Engineer: Which surface of the target, a DUF1871 domain-containing protein from Paenibacillaceae, does this antibody Fv cover?

Analyst: It covers a patch where the N-terminal helix, the end of a middle helix with its following loop, and the C-terminal helix meet. All structures and binding effects here come from computation, not experiment.

Engineer: The target sequence is: MNRELFTLVKKIINEWDPSGLLAIHCPEDEYHSEINEIIIYLESQENLKDDELGNYIYKIFKEYLEEQFNETREKSIEISQRIIKEINDETYYR

The starting design is: VH: EVQLVQSGAEVKKPGASVKVSCEASGYNFTYYALNWVRQATGQGPEWMGWMNPKSGRTGYAQKFQGRVTLTGDTSISTAYMELSSLRSEDTAVYYCARSFNQLLMGGGQAFSLWGRGTLVTVSS VL: DIVMTQSPSILSASVGDRVTITCRASQTIFDYLAWYQQKPAEAPKLLIYKANILKSGVPSRFSGSGSGTEFTLTISSLQPDDFGIYYCQQSVELPLNFGQGTKVEIK

Numbering runs sequentially along each chain, with HC and LC marking the binder's heavy and light chains. In the first trial, is the variant with HC S112G and LC Y32F a worse binder than the starting design?

Analyst: Yes, it is predicted to be far worse, with no reliable pose. HC Ser112 hydrogen-bonds to target Glu46, and LC Tyr32 grazes target Met1, Asn2 and Glu43. Each substitution removes a hydroxyl, so either could be responsible. The starting design remains the incumbent, our best so far.

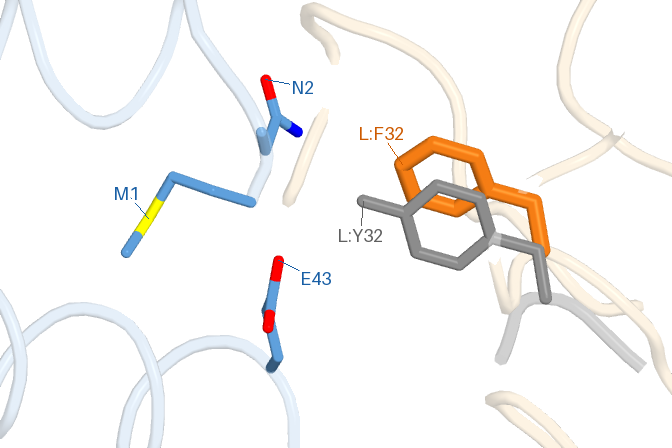
LC Y32F beside target Met1, Asn2 and Glu43, with the old side chain gray, the new one orange and target residues blue. These views use one predicted model apiece and draw its polar contacts as dashes; the discussion ignores those that don't recur across predictions.

Engineer: Is the interaction likely to be reinforced by HC Y31K, F100P, Q102A and G107P?

Analyst: No, it is likely badly undermined, and no dependable pose emerges. In the incumbent, HC Tyr31 rests on target Asn88, HC Phe100 on target Gln45 and Glu46, and HC Gln102 hydrogen-bonds to target Asn88 and the Leu48 backbone. Alanine cannot keep those bonds, and the prolines may distort CDR-H3.

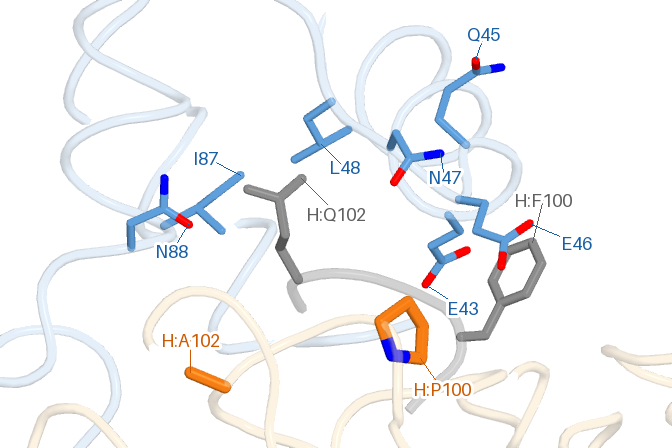
HC Q102A and F100P laid onto the earlier pose, near target Gln45, Glu46, Leu48 and Asn88.

Engineer: Should HC K54R with F100H be avoided?

Analyst: Yes, predicted binding drops steeply and the pose is uncertain. HC Lys54 hydrogen-bonds to the target's Asn88 backbone, which arginine might reach differently. Histidine offers target Gln45 and Glu46 a smaller, more polar ring than phenylalanine.

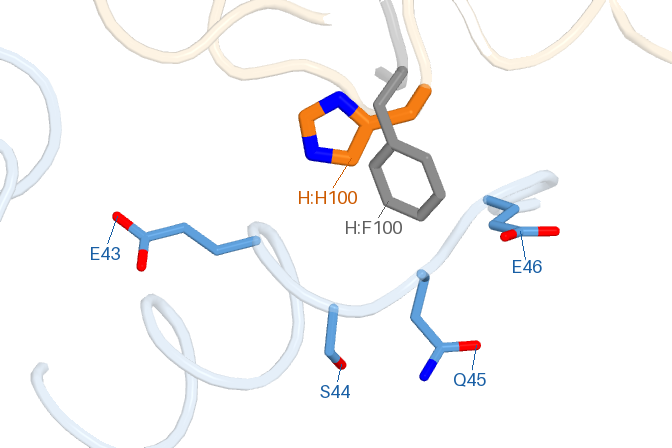
HC F100H near target Gln45 and Glu46.

Engineer: Does HC F100S with LC Y32L retain, exceed or fall short of the incumbent's binding?

Analyst: It is predicted to fall far short, without a trustworthy pose. Serine gives up the ring lying on target Gln45 and Glu46, while leucine replaces the one near target Glu43. Lost packing is a plausible cause.

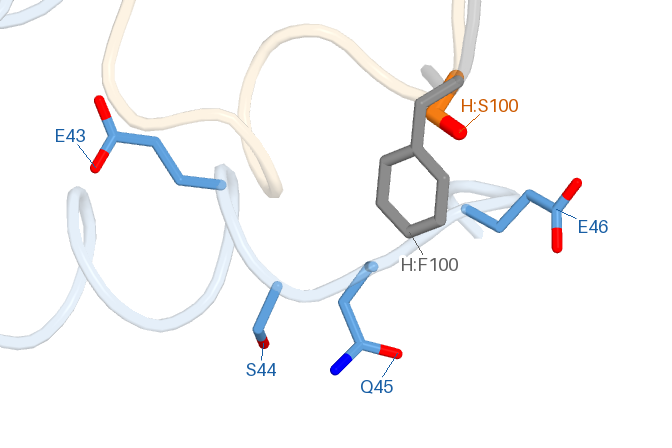
HC F100S laid onto the earlier pose, near target Gln45 and Glu46.

Engineer: Is the variant with HC Y31W and M105P worse than the incumbent?

Analyst: No, it is predicted to be better and becomes the incumbent. HC Trp31 lies against target Asn88, as tyrosine did. HC Pro105 makes no lasting contact, giving up methionine's packing on target Glu4 and Tyr93 and its backbone bond to Asn2. Elsewhere, HC Asn52 gains a hydrogen bond to target Glu90, while HC Ser112 loses its bond to target Glu46. These contacts don't clearly explain the gain.

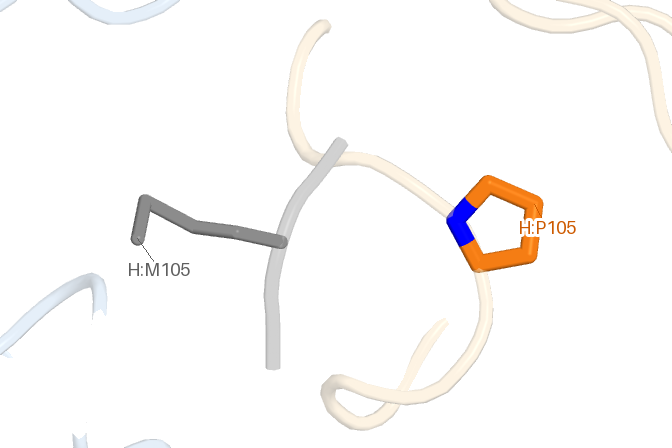
HC M105P, with the old binder laid onto the new pose and no target residue close enough to draw.

Engineer: Are HC F100W and L104Y, with LC F30L and Y32N, likely to reinforce the interaction?

Analyst: No, they likely weaken it greatly, leaving no credible pose. In the incumbent, HC Phe100 pairs backbones with target Asn47, HC Leu104 contacts target Glu90 and Tyr93, and LC Tyr32 hydrogen-bonds to target Glu43. The larger rings may crowd CDR-H3, and asparagine may be too short to reach Glu43.

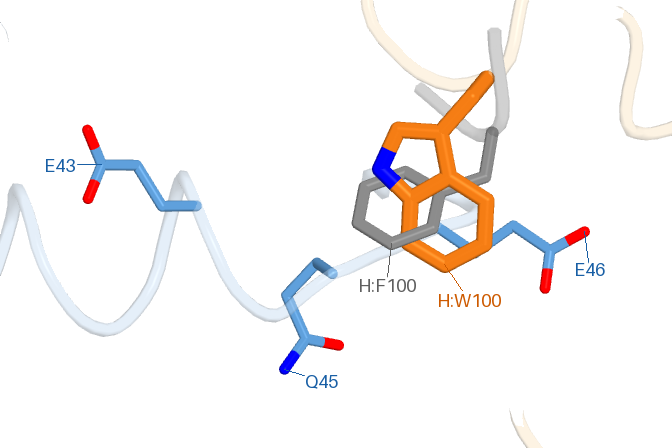
HC F100W near target Glu43, Gln45 and Glu46.

Engineer: Should we avoid HC S55T combined with LC Y32S, Y49D and K50R?

Analyst: Yes, modelled binding falls sharply, and the binder cannot be placed reliably. HC Ser55 hydrogen-bonds to target Glu90, LC Tyr32 and Lys50 engage target Glu43, and LC Tyr49 lies against target Ser44 and Glu46. Aspartate there would bring negative charge to an acidic patch, a possible cause among several.

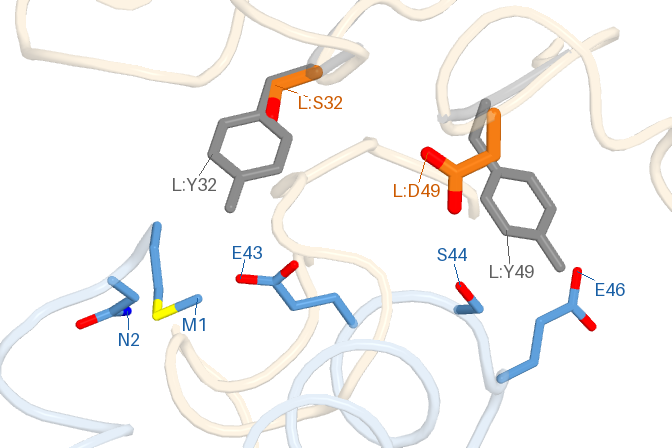
LC Y32S and Y49D laid onto the earlier pose, near target Glu43, Ser44 and Glu46.

Engineer: How does binding with HC R57Y, N101E and L103R plus LC K55H compare with the incumbent's?

Analyst: It is expected to fall far short, with no convincing pose. The substitutions remove the salt-bridging side chains of HC Arg57, paired with target Glu90, and LC Lys55, paired with target Glu46. They also put an acid beside Glu46, and a charge where HC Leu103 nestles against target Leu5, Leu42 and Ile87. Any of these could hurt.

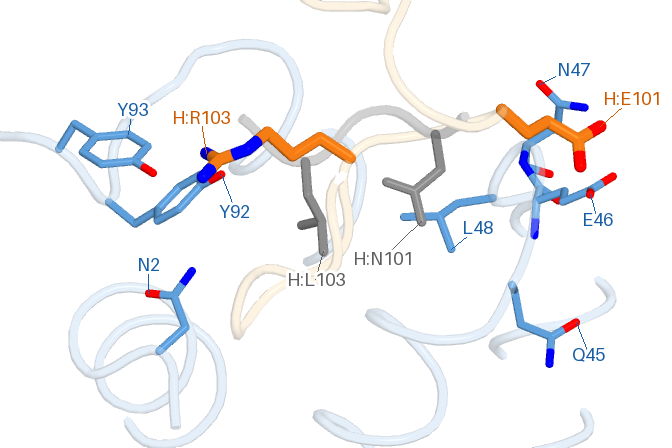
HC L103R and N101E laid onto the earlier pose, near target Glu46, Leu48 and Tyr93.

Engineer: Is the HC Q102I variant worse at binding?

Analyst: No, it is predicted to be better, and it takes over as the incumbent. Glutamine touches target Leu48 and hydrogen-bonds to its backbone, whereas isoleucine packs against both Leu42 and Leu48. The pose shifts, moving HC Trp31 from target Asn88 onto Leu48, Lys49 and Ile84. This lone substitution suggests that hydrophobic packing here is worth more than the hydrogen bond.

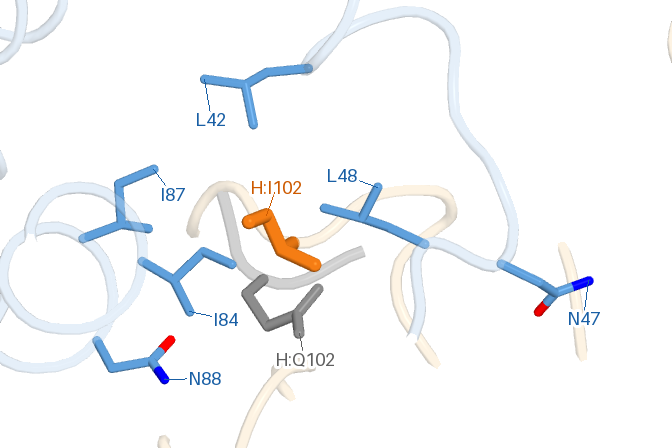
HC Q102I among target Leu42, Leu48 and Ile84.

Engineer: Is the interaction likely to be reinforced by HC K54Q, F100I and L103I with LC V92Y?

Analyst: Yes, likely greatly reinforced, and all four carry forward in the new incumbent. Where lysine only rests on target Asn88, HC Gln54 hydrogen-bonds to Asn88, Asp89 and the Lys85 backbone, helped by an amide that both donates and accepts. HC Ile100 keeps the packing on target Glu46 and adds a backbone bond with Asn47. HC position 103 goes from grazing the target to packing against its Asn88 and Thr91. LC Tyr92 engages target Arg94, where valine has no stable contact. No single substitution can take the credit.

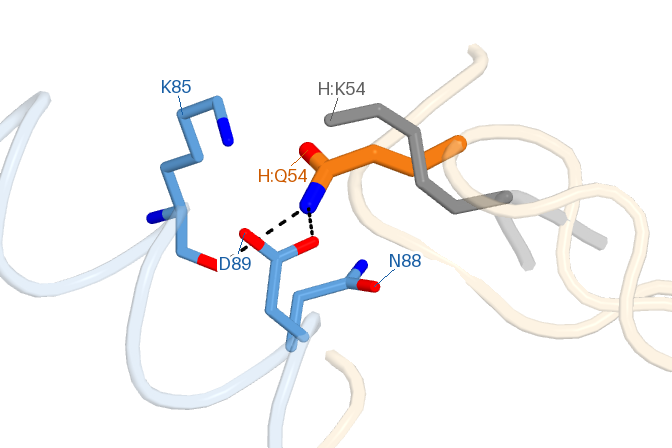
HC K54Q beside target Lys85, Asn88 and Asp89.

Engineer: Should HC W50S, I102N and G106H with LC Y92I be avoided?

Analyst: Yes, predicted binding drops heavily and no clear pose remains. The variant loses the rings of HC Trp50, on target Tyr93, and LC Tyr92, on target Arg94. It also offers a polar amide to target Leu48 and Ile84, which probably prefer isoleucine.

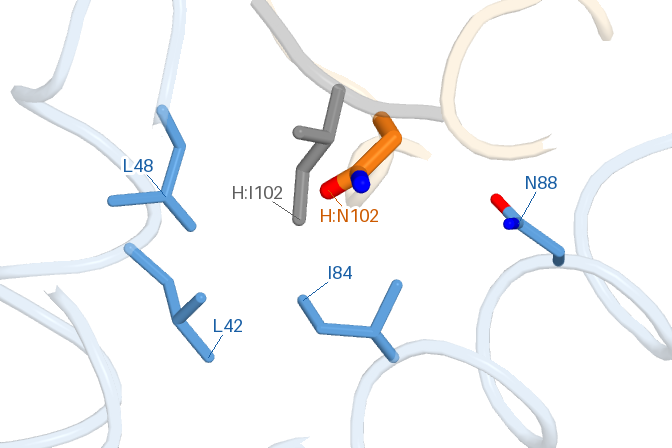
HC I102N near target Leu42, Leu48 and Ile84.

Engineer: Does HC I102P retain, exceed or fall short of the incumbent's binding?

Analyst: It falls far short in the predictions. Proline keeps contact with target Leu48 but loses Ile84, and hydrogen bonds from HC Asn28 to target Asp50 and HC Gln54 to target Asn88 disappear. Being nonpolar seems insufficient here, since reach and backbone shape probably matter too.

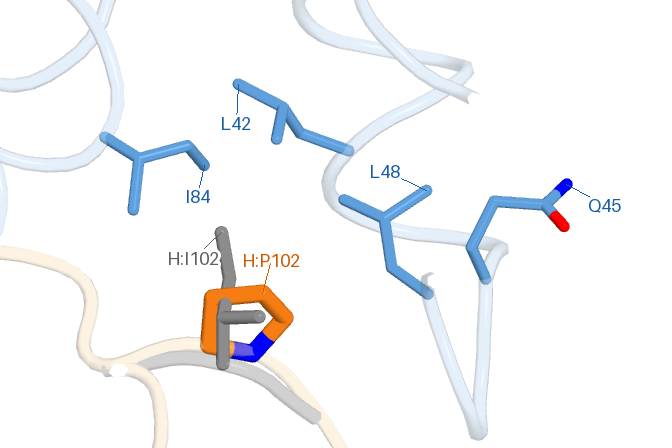
HC I102P near target Leu48 and Ile84.

Engineer: Is the variant with HC I100L and LC Y32S worse?

Analyst: Yes, it is computed to be far worse. Leucine still lies on target Glu46, but the backbone bond with Asn47 goes. Serine loses tyrosine's faint contact with target Arg94, and HC Pro105 leaves target Ile87. Either substitution may alter how CDR-H3 sits.

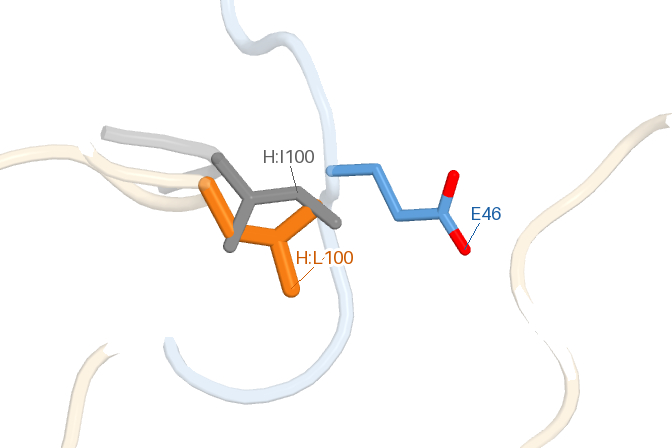
HC I100L beside target Glu46.

Engineer: Is HC P105F likely to reinforce the interaction?

Analyst: No, it likely undermines it. In the incumbent, HC Pro105 sits against target Glu4, Leu5 and Ile87, with a backbone bond to Asn2. Phenylalanine keeps that packing and adds Leu8 and Glu90, but the bond goes, and HC Leu104 loses target Leu5. Proline's compact, rigid ring may position the loop better.

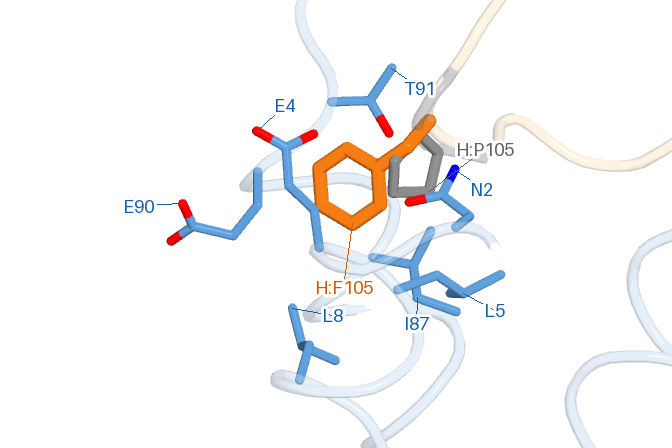
HC P105F among target Asn2, Glu4, Leu5, Leu8, Ile87 and Glu90.

Engineer: Should HC Y27E, W50R and G107W with LC S56N be avoided?

Analyst: Yes, expected binding drops sharply. HC position 27, previously without steady contact, now places an acid near target Asp50, probably causing repulsion. HC Arg50 loses tryptophan's packing on target Tyr93, and HC Trp107 finds no stable partner. LC Asn56 keeps serine's hydrogen bonds to target Glu46 and adds packing, which suggests the trouble lies elsewhere.

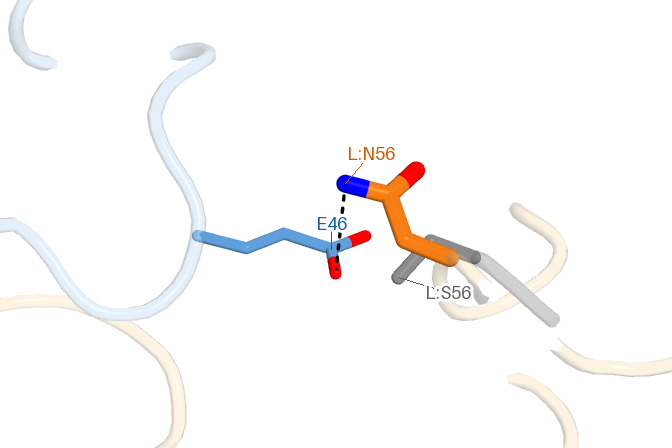
LC S56N beside target Glu46.

Engineer: Which design is best overall?

Analyst: The one carrying HC Y31W, K54Q, F100I, Q102I, L103I and M105P with LC V92Y. It is predicted to bind far better than the start, with a confidently modelled interface.

Its sequence is: VH: EVQLVQSGAEVKKPGASVKVSCEASGYNFTWYALNWVRQATGQGPEWMGWMNPQSGRTGYAQKFQGRVTLTGDTSISTAYMELSSLRSEDTAVYYCARSINIILPGGGQAFSLWGRGTLVTVSS VL: DIVMTQSPSILSASVGDRVTITCRASQTIFDYLAWYQQKPAEAPKLLIYKANILKSGVPSRFSGSGSGTEFTLTISSLQPDDFGIYYCQQSYELPLNFGQGTKVEIK

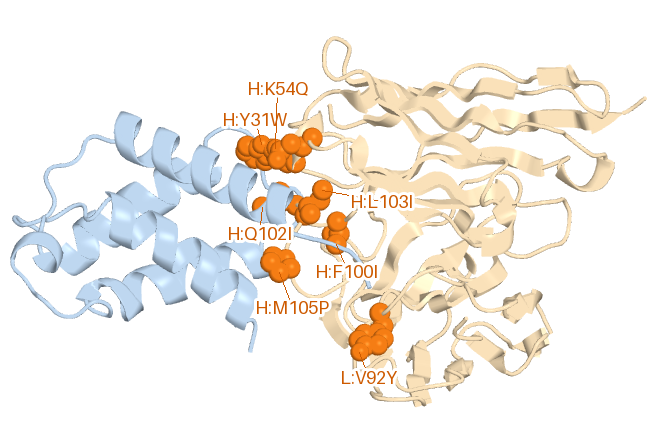
The final complex, with the target pale blue, the binder pale orange and side chains that differ from the start as orange spheres.

Engineer: What does this target want from a binder?

Analyst: The predictions favor a hydrophobic CDR-H3 with polar contacts around it. The best evidence is for isoleucine at HC 102, against target Leu48 and Ile84, and proline over phenylalanine at HC 105, beside target Leu5 and Ile87. HC Ile100, Ile103 and Leu104 extend that packing. At the rim, the favored design uses aromatic rings: HC Trp31 on target Leu48 and Lys49, HC Trp50 on target Tyr93, and LC Tyr92 on target Arg94. HC Gln54 hydrogen-bonds around target Asn88, and LC Tyr49 and Ser56 bond to target Glu46.

The predictions argue against proline at HC 102. More tentatively, because these changes come only in combinations, they disfavor acids near target Glu46 or Asp50, polar side chains in the hydrophobic patch, and replacing HC Trp50 or LC Tyr32.